Substitutions in a minibinder against a glyoxalase-related protein

The target was the glyoxalase-related protein domain-containing protein from Ketogulonicigenium vulgare.

Target sequence: MARIDHLKTEARALRAQNPHLTHSAALESVAQSHGYRDWNTASADAQRPLELGAPVAGHYLGHAFTGRLLDVQTLDASGRQRLTVQFDTPIDVVESQHFSAYRQRATATVEANGVSPARLGNGTPQMQIWRDSRRM

Starting binder sequence: DSIFIIFLKSLFKVAKLLREGKIDKIKARKILEKIKKEVEKELSGDDRRLLEILFIIIEDYIDDYDNYDGDLEQLLEVLENMINQ

All structures were modelled, so every effect on binding was predicted rather than measured.

The first design, Phe55Tyr/Asp64Asn, ranked about level with the starting binder, which remained the incumbent, or best design so far. Neither aromatic residue at position 55, in binder helix 3, made steady contact with the target. In the following loop, Asp64 had grazed target Arg82 and Thr107, and the neutral asparagine settled against Thr107 with no net benefit for the pair.

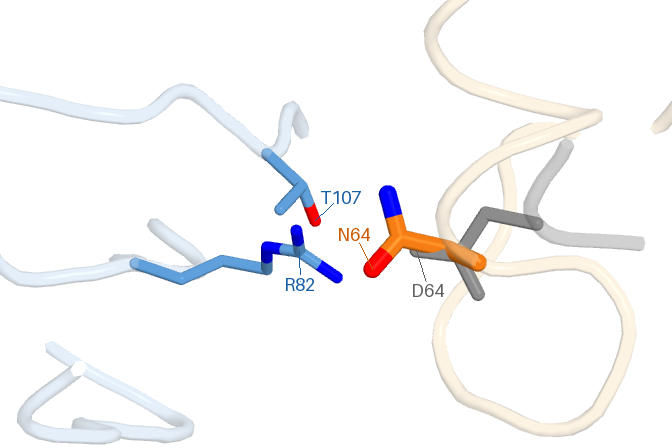
Asp64Asn is shown with the old side chain in gray, the new one in orange, and target Arg82 and Thr107 in blue. Here and below, any dashes link polar atoms that lie close in one sampled model; a bond that most other predictions lack is treated as absent in the text.

With Ile56Lys/Asp64Glu, the design was less likely to bind, by the model. Ile56, in helix 3, had lightly touched a partly nonpolar patch that included target Tyr60, Leu61 and Leu120. A charged lysine may have suited it poorly, but the binder could not be placed reliably and neither substitution could be singled out.

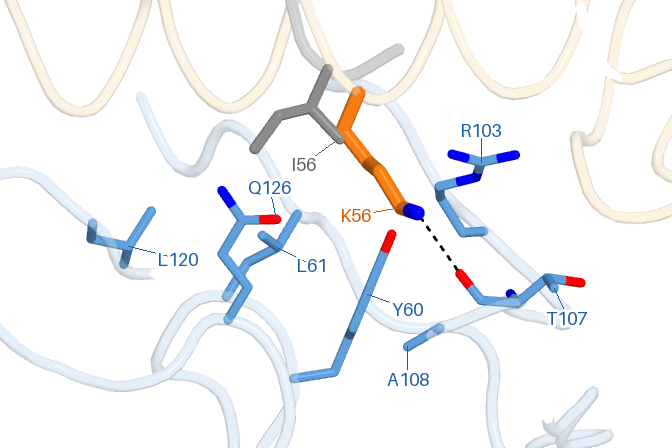
Ile56Lys is shown with target residues including Tyr60, Leu61, Arg103 and Leu120.

Ile56Leu/Asp71Asn ranked lower than the incumbent. Leucine kept position 56 nonpolar but changed its branching, while asparagine removed the charge with which Asp71, in helix 4, had formed a salt bridge to target Arg103. Either could have mattered, and the modelled complex was too uncertain to reveal the new contacts.

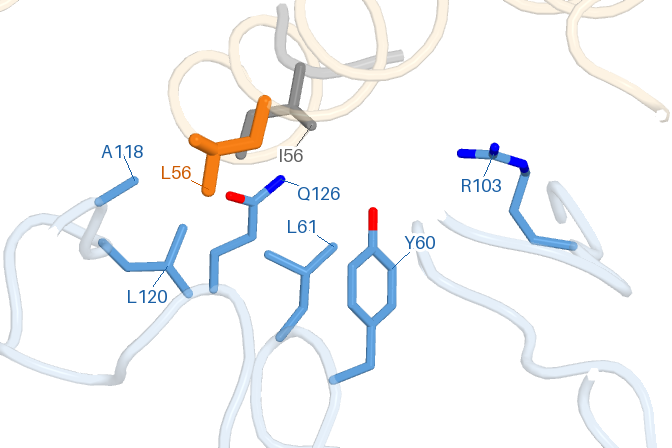
Ile56Leu is shown with target residues including Tyr60, Leu61, Leu120 and Gln126.

Leu50Val strengthened the modelled interaction, and this design became the incumbent. Both side chains rested against target Val94 from helix 3. The shorter valine may have fitted this nonpolar loop residue more comfortably, although the contacts alone did not explain the gain.

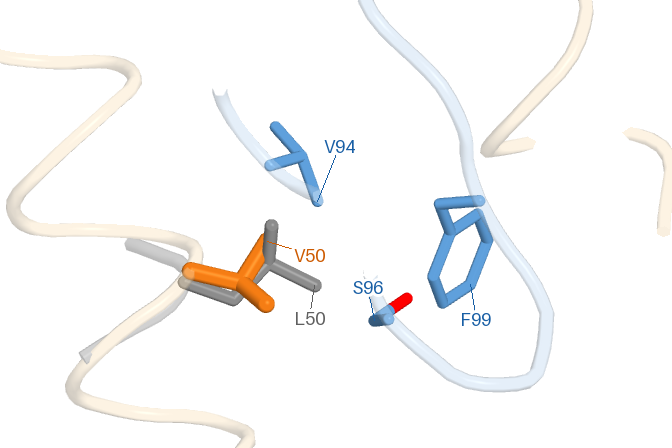
Leu50Val is shown with target Val94, Ser96 and Phe99.

Asp46Glu/Asp60Glu, both in helix 3, was superior by the score and was carried forward. Position 46 still only brushed the target loop around Ser96. Binder Glu60 kept the aspartate's salt bridge to target Arg103 and added hydrogen bonds to target Tyr60, Gln126 and the Thr107 backbone. Its longer reach was a plausible cause, but the substitutions were not tested separately.

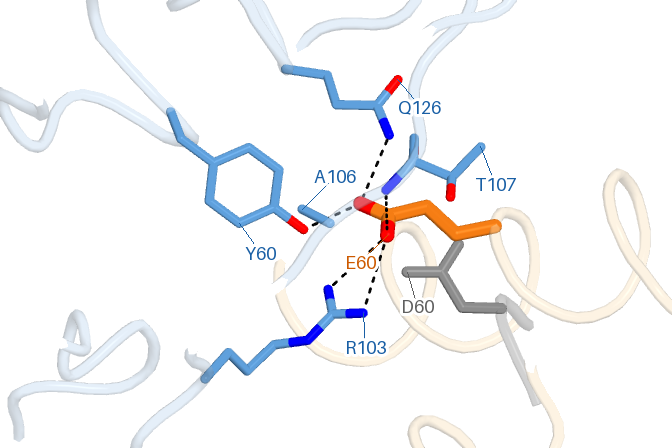
Asp60Glu is shown with target Tyr60, Arg103, Ala106, Thr107 and Gln126.

Glu52Leu/Gln85Leu weakened the modelled interaction. In helix 3, Glu52 had lightly touched target Leu120 and Gly121, whereas leucine found no lasting partner. At the binder's C-terminus, Leu85 kept the glutamine's contact with target Phe99 and added His98, yet this extra packing did not rescue the pair.

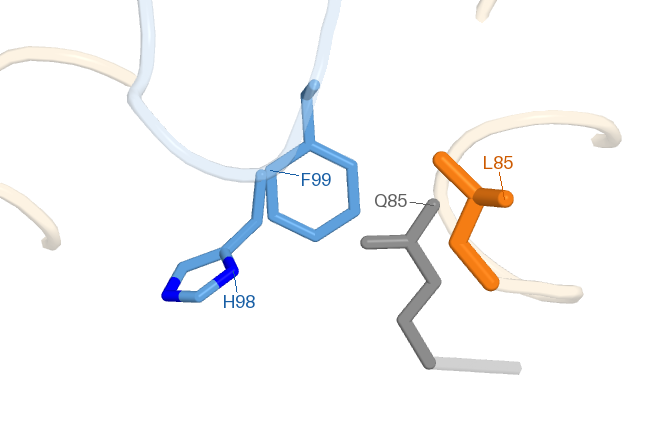
Gln85Leu is shown with target His98 and Phe99.

The Glu60Leu/Met82Arg design was inferior by the score. Leucine could supply neither the salt bridge to target Arg103 nor the glutamate's hydrogen bonds, and the binder shifted on the target. In helix 4, Arg82 kept the methionine's contact with target Phe99 and gained hydrogen bonding to His98. The loss at position 60 probably outweighed any benefit there.

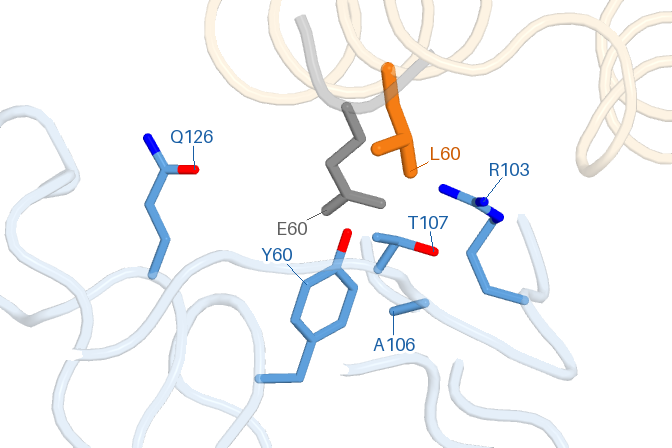
Glu60Leu is shown with target Tyr60, Arg103, Ala106, Thr107 and Gln126.

Met82Lys ranked higher and gave the next incumbent. Methionine had lain against target Phe99, while lysine lay against both His98 and Phe99, its long aliphatic stem apparently suiting these rings. The surroundings also rearranged: binder Phe4 moved from Phe99 to His98, binder Leu8 met Phe99 as Gln85 left it, and binder Asp47 hydrogen-bonded to His98.

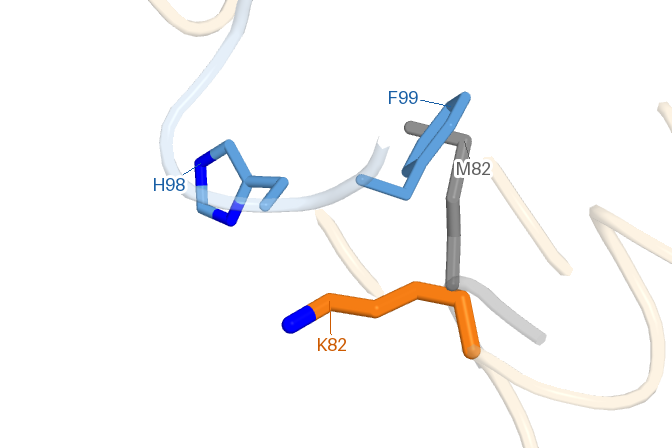
Met82Lys is shown with target His98 and Phe99.

Ile56His made the design far less likely to bind, by the model. Isoleucine had nestled against target Leu61, Leu120 and Gln126. Histidine kept only the leucines, and binder Glu52 lost its hydrogen bond to the target Gly121 backbone. A flat, polar ring was presumably a poor match for these aliphatic neighbours.

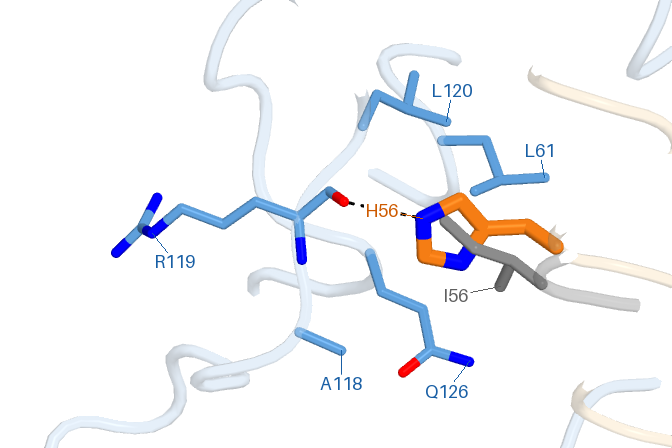
Ile56His is shown with target residues including Leu61, Leu120 and Gln126.

Arg49Tyr/Ile56His ranked far lower than the incumbent. In helix 3, Arg49 had hydrogen-bonded to the backbone of target Val94 and Glu95, and tyrosine bonded to target His63 instead. His56 now retained the isoleucine's partners and hydrogen-bonded to target Gln126. Together with the preceding design, this suggested that an added polar contact could not make up for losing isoleucine.

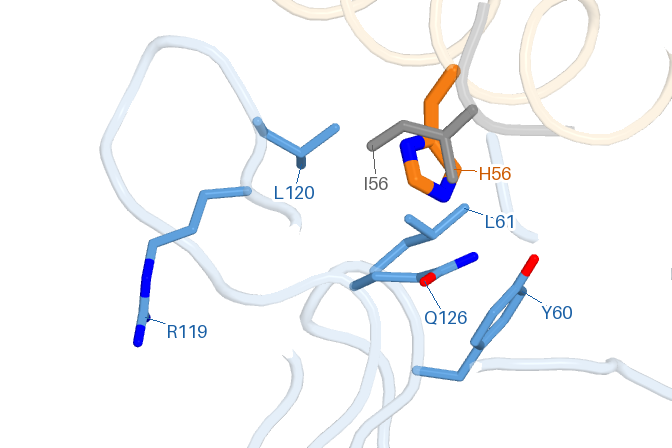
Ile56His is shown with target Tyr60, Leu61, Arg119, Leu120 and Gln126.

Leu76Ile left the modelled interaction essentially unchanged and was not retained. Neither isomer at this helix 4 position engaged the target steadily, consistent with a conservative exchange outside the interface.

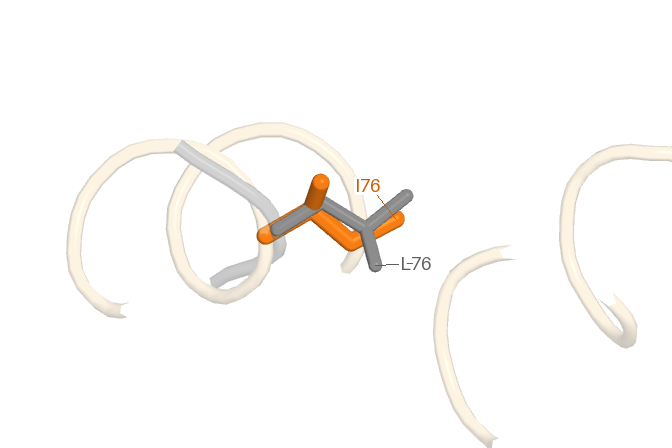
Leu76Ile is shown with no target residue near enough to be drawn.

Arg49Tyr/Ile62Glu was comparable by the score, so the incumbent stood. Tyr49 again traded the arginine's backbone hydrogen bonds for bonding to target His63, and position 62, in helix 3, had no stable target partner before or after. Elsewhere, binder Glu46 and Asn67 gained contacts while Asp71 lost its salt bridge. Tolerance of tyrosine here further implicated His56 in the earlier pairing.

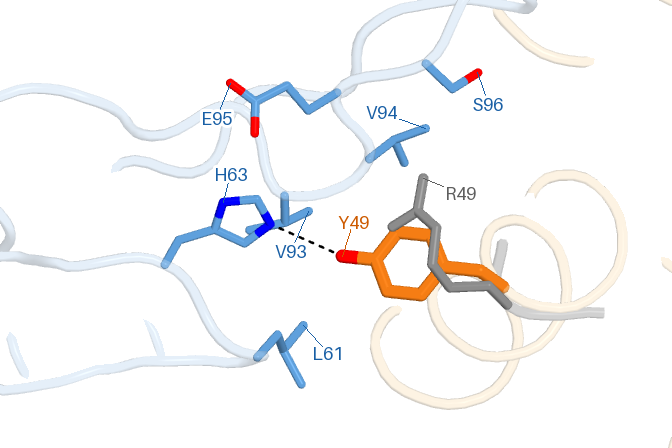
Arg49Tyr is shown with target residues including His63, Val94 and Glu95.

With Tyr61Glu, the modelled interaction became weaker. The tyrosine, in helix 3, had made no persistent target contact, whereas glutamate formed a salt bridge to target Arg103. That contact did not explain the decline. Tyrosine may have supported the binder's fold, or another acid may have crowded those already around Arg103.

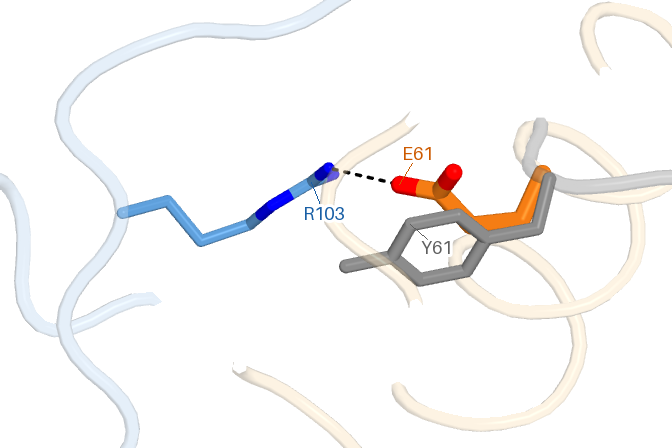
Tyr61Glu is shown with target Arg103.

Glu52Tyr ranked lower. Glutamate had accepted a hydrogen bond from the backbone of target Gly121, and tyrosine merely leaned on that residue. As the earlier design containing Leu52 had hinted, this loop seemed to prefer a carboxylate to nonpolar bulk.

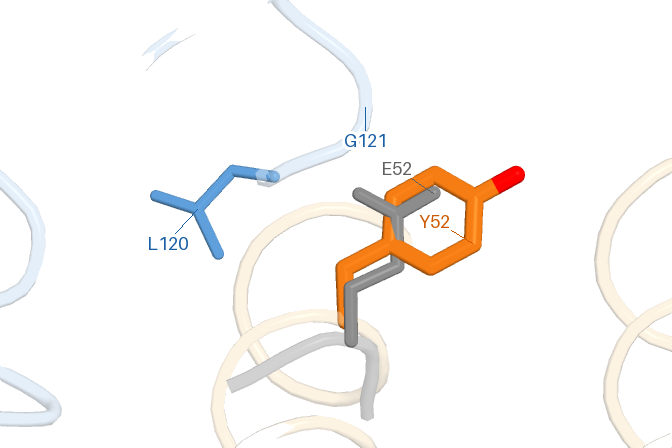
Glu52Tyr is shown with target Leu120 and Gly121.

Ile53Tyr was far inferior by the score. Isoleucine, in helix 3, had sat against target Val93 and Val94, and tyrosine kept both while reaching Leu120. The contacts gave no clear reason for the drop, though the large, hydroxyl-bearing ring may have fitted poorly beside the valines.

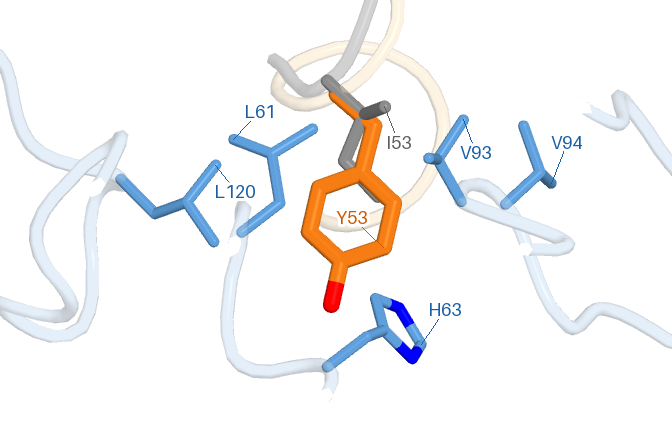
Ile53Tyr is shown with target Leu61, His63, Val93, Val94 and Leu120.

Lys25Ala/Glu60Asp was more likely to bind, by the model, and became the incumbent. Position 25, in helix 2, had no steady target contact in either form. The restored Asp60 gave up hydrogen bonds to target Tyr60 and Gln126 but kept the Arg103 salt bridge and packed against that arginine, as did binder Tyr68. Binder Gln74 also engaged target Ala101 and the Tyr102 backbone. Neither substitution could be credited alone, but the result cast doubt on glutamate's reach as the cause of the earlier gain.

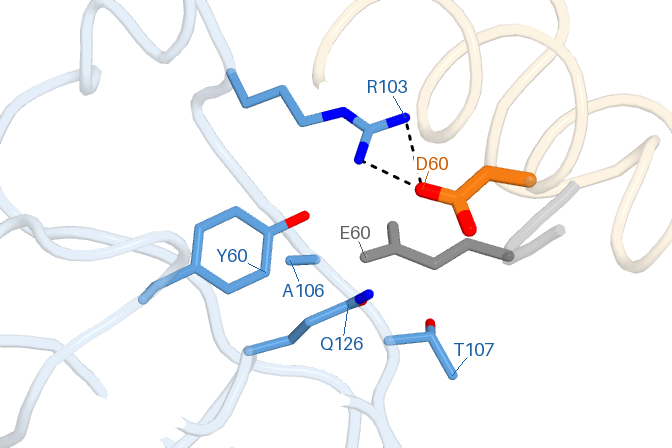
Glu60Asp is shown with target Tyr60, Arg103, Ala106, Thr107 and Gln126.

Tyr61Glu, made on this new incumbent, ranked far lower. Glutamate again formed a salt bridge to target Arg103 that tyrosine had lacked. Although binder Ile57 and Asp71 gained packing, Tyr68 lost its hold on target Arg103 and the Thr107 backbone, and Gln74 left target Ala101. Disturbance of these helix 4 contacts may have explained the larger penalty.

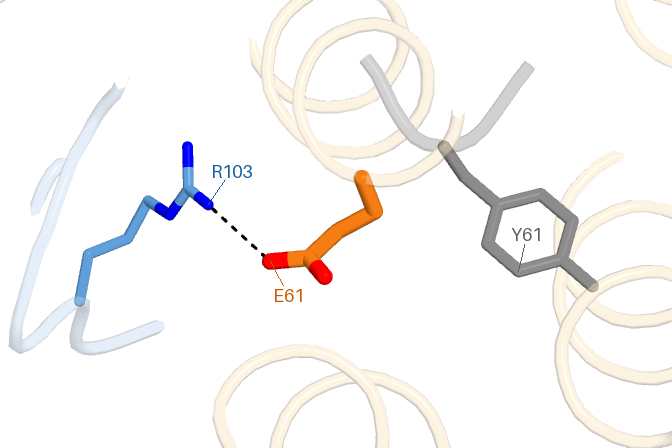
Tyr61Glu is shown beside target Arg103.

The best design overall was the incumbent produced by Lys25Ala/Glu60Asp. It differed from the start by Lys25Ala/Asp46Glu/Leu50Val/Met82Lys, with position 60 back at aspartate. It ranked far higher than the starting binder, and its interface was predicted with confidence.

Final binder sequence: DSIFIIFLKSLFKVAKLLREGKIDAIKARKILEKIKKEVEKELSGEDRRVLEILFIIIEDYIDDYDNYDGDLEQLLEVLENKINQ

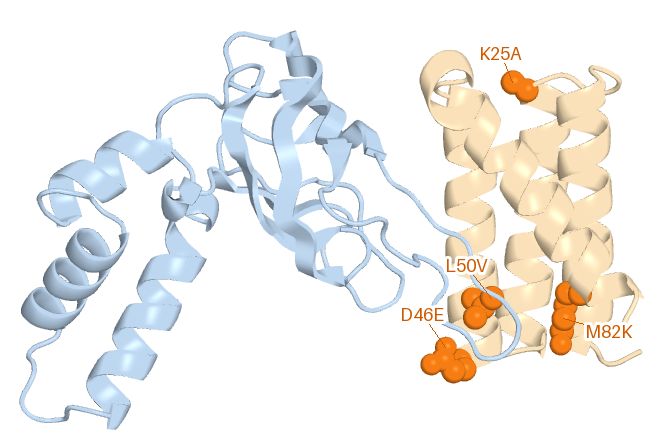
The final complex is shown with the target in pale blue, the binder in pale orange, and side chains that differ from the start as orange spheres.

Overall, the predictions favored compact, branched aliphatic side chains on binder helix 3: Val50 and Ile53 against the surface formed by target Leu61, Val93 and Val94, and isoleucine at 56, although it was not among the final design's main contacts. Target His98 and Phe99 were best accommodated by the binder's nonpolar Phe4, Leu8, Leu54, Val78 and Leu79, together with lysine rather than methionine at 82. Target Arg103 was matched by acids at binder positions 60 and 71 and by the ring of Tyr68. Binder Arg49 and Gln74 supplied hydrogen bonds to the target backbone, and Asp64 paired with target Arg82. The predictions disfavored tyrosine at binder position 52 or 53, histidine at 56 and glutamate at 61, even where new contacts appeared. Removing the charge at 60 or 71 also appeared unfavorable, though that evidence came only from paired substitutions.